# Mutating a minibinder against a CheY-type response regulator

Target, the two-component response regulator RR class I (RRI)-CheY from Synechococcales: MTSSNSSTRSNSFIFVDDDPRVRDALKAELADIGVSALILSNPFELFDNTKISDSSVIFLDLILPTMSGIDCVERLRSSGFEGFIVVVTALCDPAMREQVLAAGANDFIIKSDFFDSLETVLGKYSV

Starting binder, 63 residues: NFFYILQSPPYQRFYARLRRIAEEEGVDVPEEVFEEEALQLFINFGSGEQGIRIFREWLDRLQ

Co-folded model of the target and the binder:
């Protein structure tokens, strides 16, 4: 196996967060680790049908001004999206974690862990 | 409504850490402005190093 072919399997990583400082921090971290991704400010962009596929891994802020993260998860699954949905939030509330998973998310990550270990987190969802 | 977050031990520890940083750097921040920024940073980044780094940059801009 040549090294040039080892990079052919990549998920389309998508991040949704309404805060511009979060998006800027994500851009910097992704550049540092050499990963390309789509960074969205508005969850409604996910329903454009041209931005996601079943190989997508969506990292979704739970608190968004226009649509709750839980509602977004439910809508993605209702539309037939079969890819990975990972919810990211500042505080672990067991009841909220259960609601998120019941809505169809695959995982729930604390933001401090997410930002401190982004490369490791992305590695869990790479094919 | 962020009342649950404001009373949480992780947030309270984060808040105290940010106050120590502001004191160590000698930056006098009006209490209301400090409280708003601390909550916003916690919600957006949690209690980890990214939020701390952004707080220090924010303090530097106030000077």
């Amino acid at each position: 196996m040549t090294s040039s072919n080892s990079s052919t399997r990549s998920n389309s990583f998508i991040f949704v967060d309404d805060d511009p400082r979060v998006r800027d921090a994500l851009k910097a971290e992704l550049a540092d680790i050499g990963v390309s991704a789509l960074i969205l400010s508005n969850p409604f962009e996910l329903f454009d049908n041209t931005k996601i596929s079943d190989s997508s891994v969506i990292f979704l802020d739970l608190i968004l001004p226009t649509m709750s993260g839980i509602d977004c998860v439910e809508r993605l699954r209702s539309s037939g999206f079969e890819g990975f949905i990972v919810v990211v939030t500042a505080l672990c509330d067991p009841a909220m974690r259960e609601q998120v998973l019941a809505a169809g998310a695959n995982d729930f990550i604390i933001k401090s862990d997410f930002f401190d270990s982004l490369e490791t987190v992305l590695g869990k969802y790479s094919v | 409504n962020f009342f649950y977050i404001l009373q949480s031990p992780p947030y309270q520890r984060f808040y105290a850490r940010l106050r120590r940083i502001a004191e160590e750097e000698g930056v006098d921040v009006p209490e209301e402005v400090f409280e708003e920024e601390a909550l916003q940073l916690f919600i957006n980044f949690g209690s980890g190093e990214q939020g701390i780094r952004i707080f220090r940059e924010w303090l530097d801009r106030l000077q």

The target site combines helical residues (Arg21, Val22, Ala25, Glu29, Lys111, Ser112, Phe115 and Asp116) with loop residues (Ile63, Ala90 and Leu91). Every structure and outcome here is a model's prediction, untested by experiment. Each design mutates the binder and is compared with the working design, the best so far, initially the starting sequence.

1. What happens with threonine in place of Asn44, in the binder's third helix? Prediction: The modelled interface deteriorates sharply. Asn44 hydrogen-bonds to the target's Asp19, rests against Asp19 and Val22, and makes a backbone hydrogen bond to Lys111. With threonine, the binder has no reliable placement, perhaps because a branch so near the backbone fits poorly.

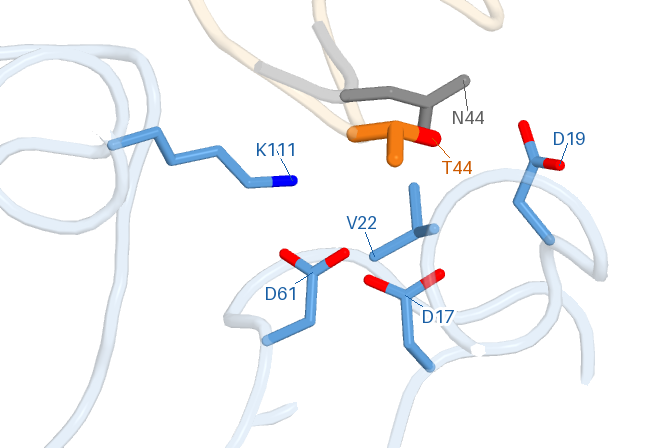
Threonine (orange) in place of Asn44 (gray), with target residues including Asp19, Val22 and Lys111 in blue. Dashes in these pictures mark polar contacts in a single prediction; the text follows the consensus of the predictions, so the two can differ.

2. What about arginine in place of Asn44? Prediction: This design also comes out far behind. A positive charge might seem suited to the target's Asp19, but no dependable binding arrangement emerges. The long side chain may lack room.

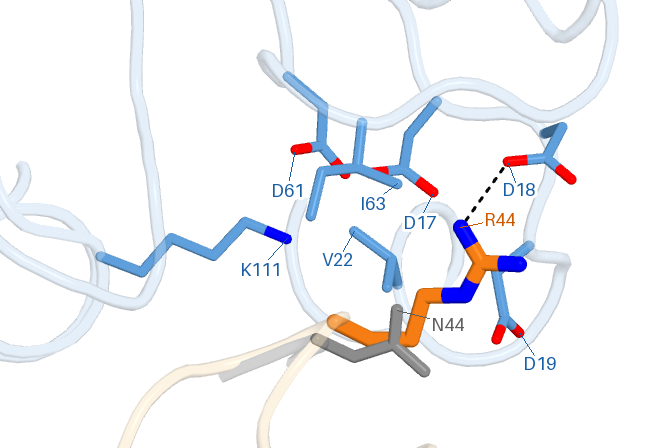
Arginine in place of Asn44, with target Asp19, Val22 and Lys111.

3. What does glycine in place of Ser47, in a binder loop, do? Prediction: The modelled interface improves, and Gly47 enters the working design. Both residues only graze the target's Ser112, so contacts do not explain the gain. Glycine's backbone freedom may suit the loop.

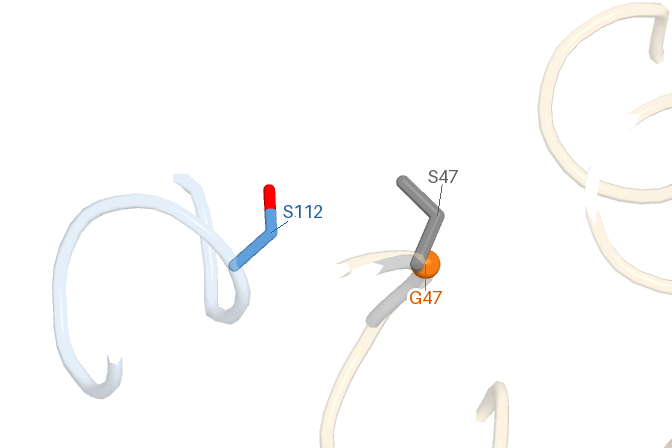
Glycine in place of Ser47, with target Ser112.

4. How does the third helix respond to phenylalanine in place of Leu41 and alanine in place of Phe45? Prediction: The design falls far behind, with its position on the target uncertain. Leu41 only brushes the target's Arg21, whereas Phe45 covers Arg21, Val22, Ala25 and Phe115. Losing that ring is a plausible cause, but the mutations are not separated.

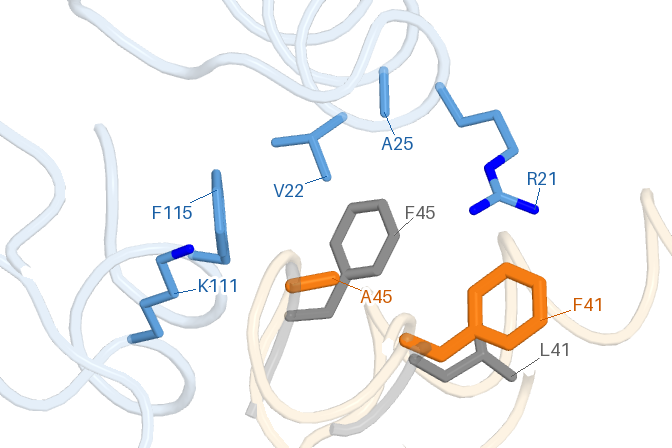
Phenylalanine in place of Leu41 and alanine in place of Phe45, with target Arg21, Val22, Ala25 and Phe115.

5. What follows from glutamine in place of Asn44 and lysine in place of Ile54, in the fourth helix? Prediction: The modelled interface deteriorates. Gln44 keeps asparagine's contacts and adds a hydrogen bond to the target's Arg21. Lys54 gives up isoleucine's packing against Arg21 and just skims Ala25. Either mutation could be responsible.

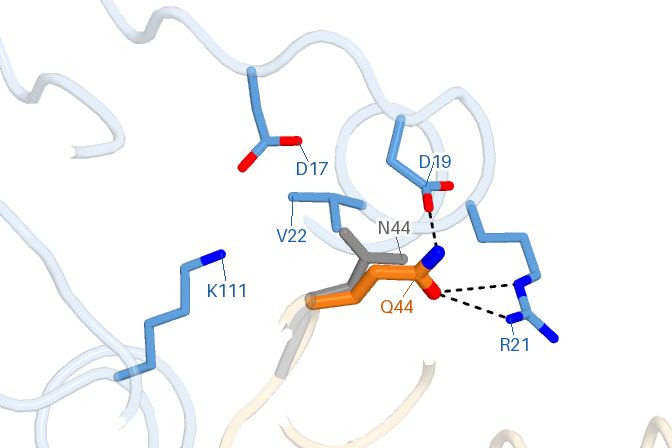
Glutamine in place of Asn44, with target Asp19, Arg21, Val22 and Lys111.

6. What is the effect of lysine in place of Leu41? Prediction: The design comes out well behind and finds no convincing fit. Leucine has little contact with the target's Arg21, but a positive charge there could repel it or weaken the binder's own packing.

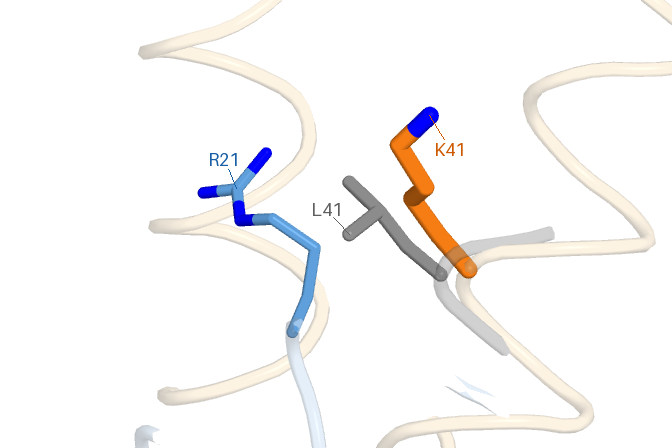
Lysine in place of Leu41, with target Arg21.

7. How does isoleucine in place of Phe45 fare? Prediction: The modelled interface deteriorates greatly, leaving the binder's placement unresolved. Isoleucine is also hydrophobic, but it probably cannot span the target's Arg21, Val22, Ala25 and Phe115 as the flat ring does.

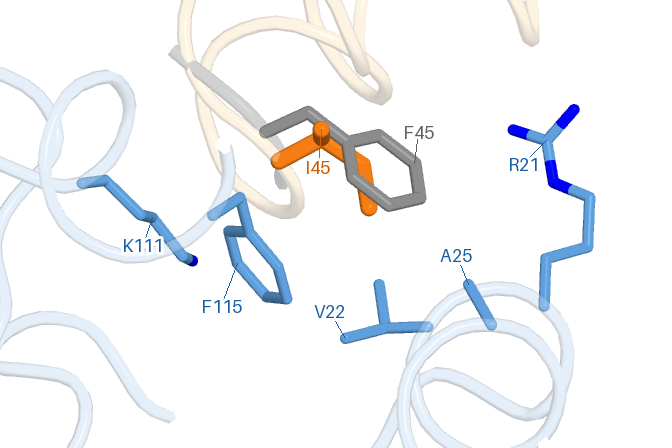
Isoleucine in place of Phe45, with target Arg21, Val22, Ala25 and Phe115.

8. What comes of asparagine in place of Gln50, in the fourth helix? Prediction: The design drops far behind. Glutamine lies against the target's Phe115, while the shorter asparagine scarcely reaches it. Reach appears to matter here.

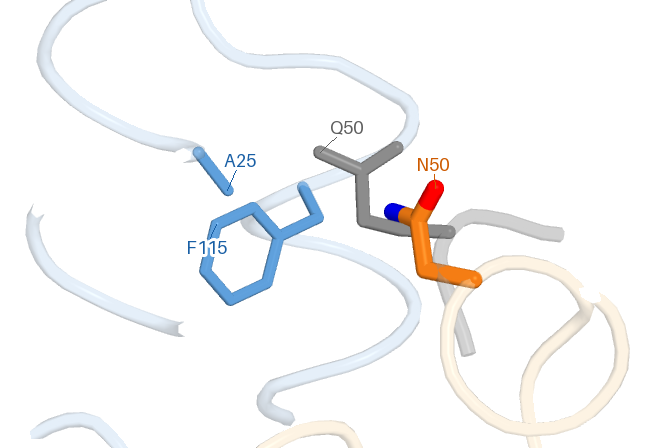
Asparagine in place of Gln50, with target Ala25 and Phe115.

9. How does the loop take asparagine in place of Gly47? Prediction: It comes out behind, although a glancing contact with the target's Ser112 becomes a hydrogen bond. Since glycine also beats serine, backbone freedom may count for more than a polar contact.

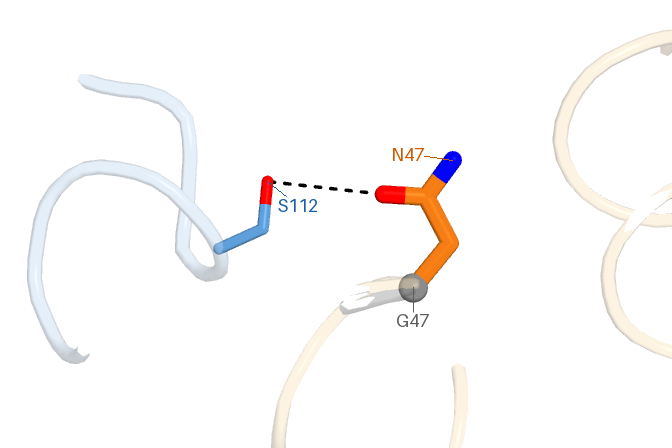
Asparagine in place of Gly47, with target Ser112.

10. What happens with histidine in place of Glu37, in the third helix? Prediction: The modelled interface deteriorates markedly. Glutamate forms a salt bridge with the target's Arg21, whereas the mostly neutral histidine holds no lasting contact. The binder's Ile54 and Arg61 also lose their proximity to Arg21, suggesting that the bridge helps position this region.

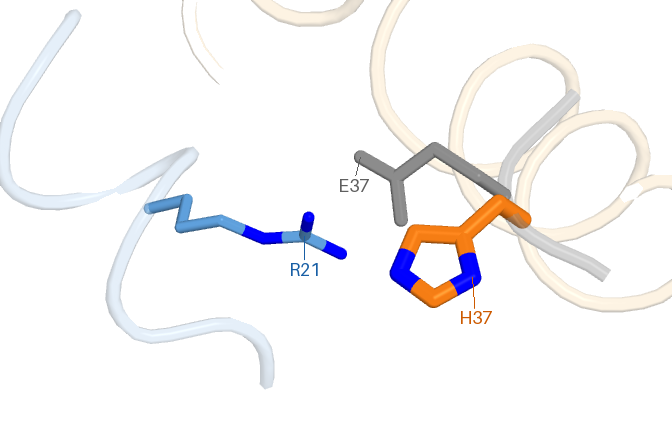
Histidine in place of Glu37, with target Arg21.

11. What does glycine in place of Asn44 do? Prediction: The design comes out ahead, and Gly44 is carried forward. Contacts with the target's Asp19 and Val22 disappear, but the backbone bond to Lys111 remains, and the binder's Gln50 gains a hydrogen bond to the target's Glu29. Removing the side chain may let the binder settle better in a tight spot.

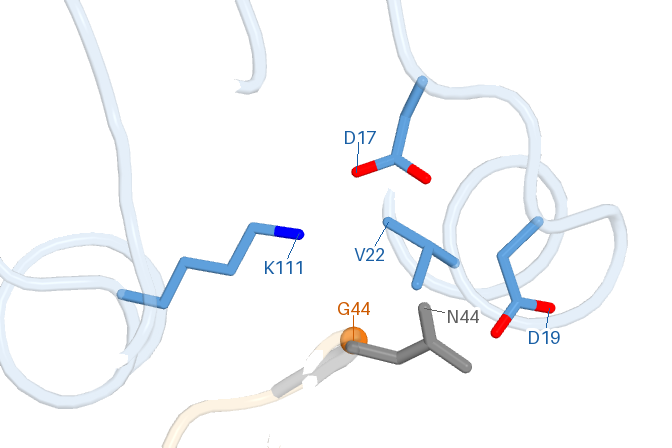
Glycine in place of Asn44, with target Asp19, Val22 and Lys111.

12. What about leucine in place of Glu37 with arginine in place of Gln40, both in the third helix? Prediction: The pair comes out far behind. Leu37 loses the salt bridge and hardly meets the target's Arg21. Where glutamine only brushes Asp19 and Arg21, Arg40 pairs with the target's Asp18 but brings positive charge near Arg21. Both mutations may contribute.

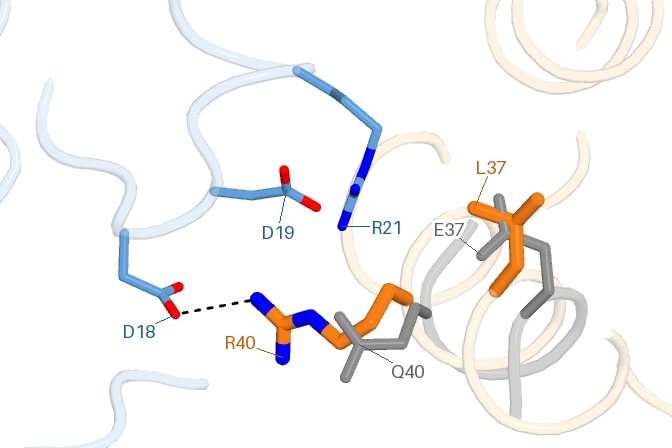
Leucine in place of Glu37 and arginine in place of Gln40, with target Asp18, Asp19 and Arg21.

13. How does tryptophan in place of Ile54 fare? Prediction: The modelled interface deteriorates. Both side chains lean on the target's Arg21, so the contacts offer no clear explanation. The larger ring may be harder to accommodate.

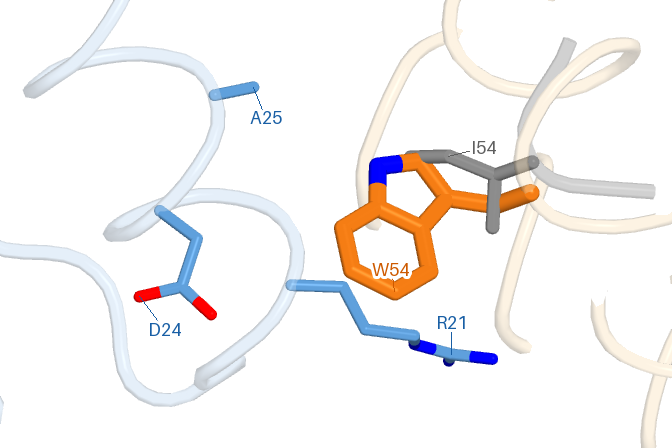
Tryptophan in place of Ile54, with target Arg21, Asp24 and Ala25.

14. With Gly44 now present, what does isoleucine in place of Phe45 do? Prediction: Again the design falls far behind. Isoleucine keeps contact with the target's Phe115 but loses Arg21, Val22 and Ala25, and the binder's Ile43 leaves the target's Ile63. A new backbone hydrogen bond from binder Glu49 to target Asp116 apparently cannot compensate.

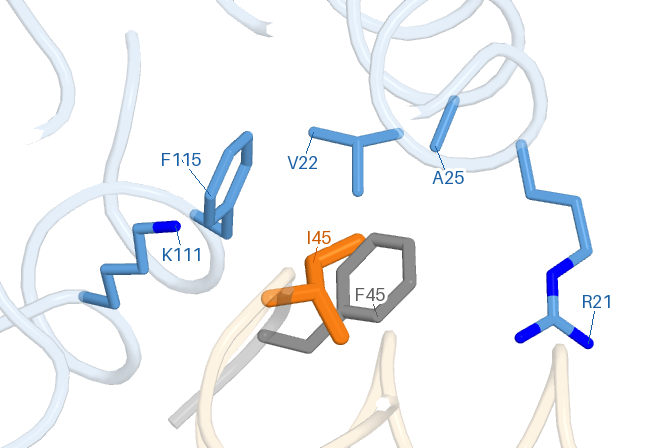
Isoleucine in place of Phe45, with target Arg21, Val22, Ala25 and Phe115.

15. What follows from glutamine in place of Ile5, in the first helix? Prediction: The modelled interface deteriorates severely. Isoleucine only grazes the target's Ile63 and Leu91. Glutamine presses against Leu91, but the binder's Ser8, Pro10 and Phe42 all lose their hold on it. Ile5 may support the shape of this hydrophobic patch.

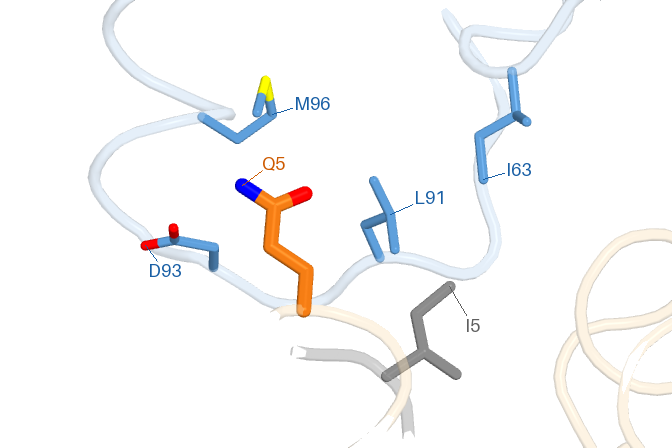
Glutamine in place of Ile5, with target Ile63 and Leu91.

16. What is the effect of isoleucine in place of Glu37? Prediction: The design comes out far behind. The salt bridge to the target's Arg21 shrinks to a faint touch. The binder's Gln40 now hydrogen-bonds to Arg21 and Leu41 rests against it, but these neutral contacts seem a poor substitute for a charge pair.

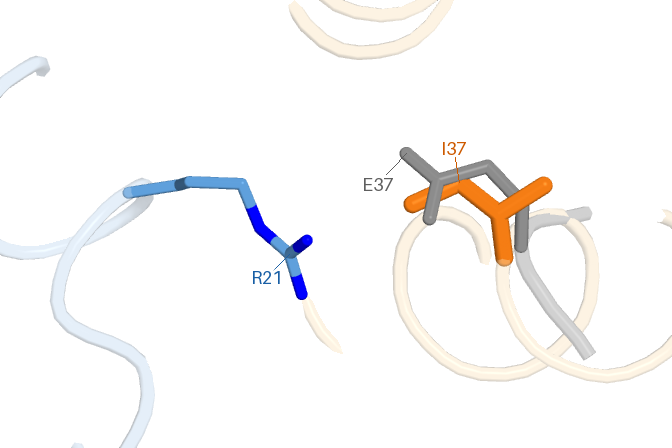
Isoleucine in place of Glu37, with target Arg21.

17. What comes of aspartate in place of Glu31, in the third helix, and phenylalanine in place of Gln50? Prediction: The modelled interface improves, and both join the working design. Neither residue at position 31 keeps a target contact. Phe50 gives up glutamine's hydrogen bond to the target's Glu29, but lies across Ala25, Glu29 and Phe115 and makes a backbone hydrogen bond to Asp116. Binder Glu49 also gains a backbone bond to Asp116, and binder Arg53 a salt bridge with Glu29, while Ile43 and Ile54 lose their packing against the target. The ring's broader coverage is a plausible explanation, though neither mutation is tested alone.

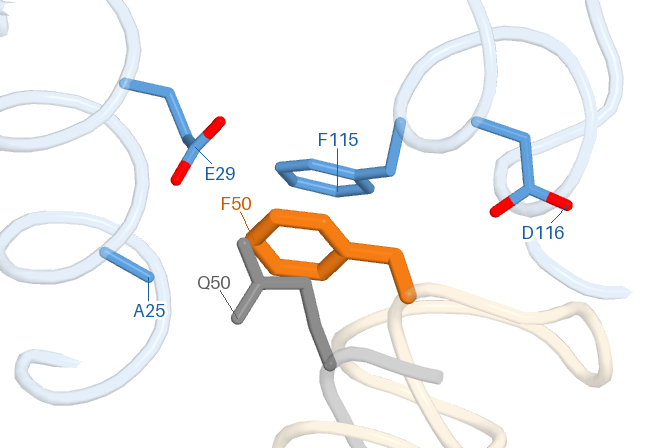
Phenylalanine in place of Gln50, with target Ala25, Glu29, Phe115 and Asp116.

18. How does leucine in place of Gln40 fare? Prediction: The design comes out about level, and Gln40 stays. Both residues merely skim the target's Arg21, consistent with a peripheral position.

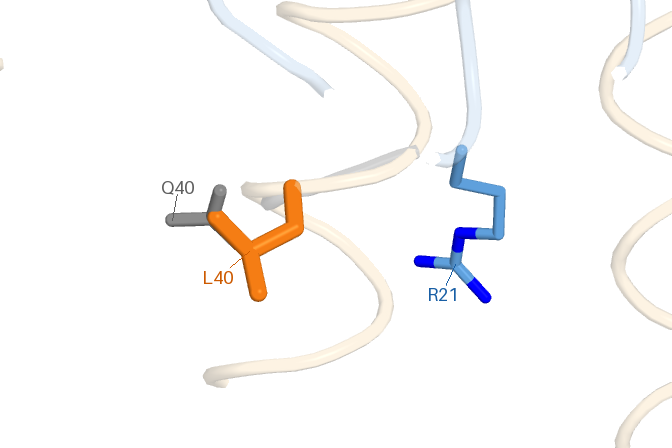
Leucine in place of Gln40, with target Arg21.

19. What happens with aspartate in place of Glu37 and leucine in place of Phe45? Prediction: The modelled interface deteriorates sharply. Asp37 preserves the salt bridge to the target's Arg21. Leu45 retains Val22 and Phe115 but loses Arg21 and Ala25, while the binder's Ile54 gains contact with Ala25 and its Arg61 no longer sits near Arg21. Losing the ring fits the isoleucine results, although the shorter acid may also contribute.

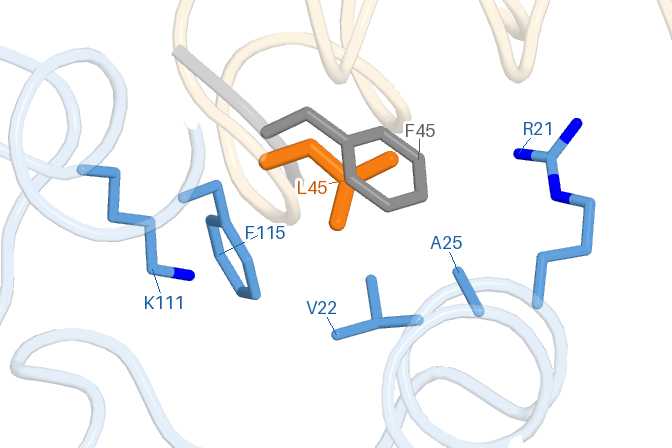
Leucine in place of Phe45, with target Arg21, Val22, Ala25 and Phe115.

The best is design 17, which carries Asp31, Gly44, Gly47 and Phe50. It comes out far ahead of the start, with a confidently predicted interface.

Final binder: NFFYILQSPPYQRFYARLRRIAEEEGVDVPDEVFEEEALQLFIGFGGGEFGIRIFREWLDRLQ

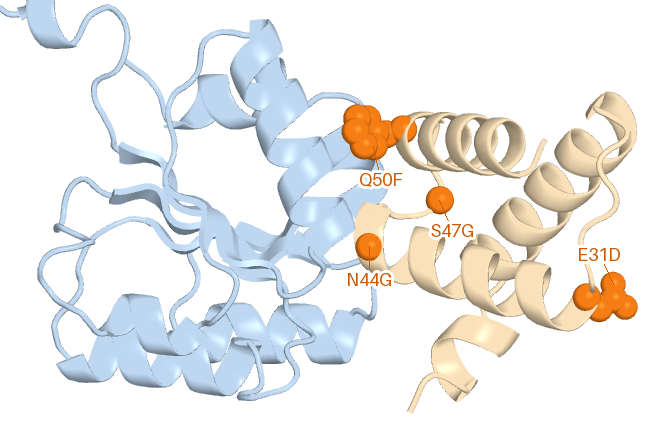
The final complex, with the target pale blue, the binder pale orange and the side chains that differ from the start as orange spheres.

What does this target want from a binder? The predictions favor phenylalanine at binder position 45, covering the target's Arg21, Val22, Ala25 and Phe115, and glutamate at 37, paired with Arg21. They prefer glycine at 47 and at 44, where the backbone, with that of Ile43, hydrogen-bonds to the target's Lys111. Position 50 appears to need enough reach for the target's Phe115, with phenylalanine favored in combination with Asp31. Nearby, binder Glu49 and Arg53 engage target Asp116 and Glu29. The binder's Tyr4, Ser8, Pro10 and Phe42 surround the target's Leu91, apparently supported by Ile5.

The predictions argue against smaller aliphatic residues at binder position 45, neutral ones at 37, threonine or arginine at 44, lysine at 41, glutamine at 5, tryptophan at 54 and asparagine at 47 or 50. An added hydrogen bond does not by itself put a design ahead.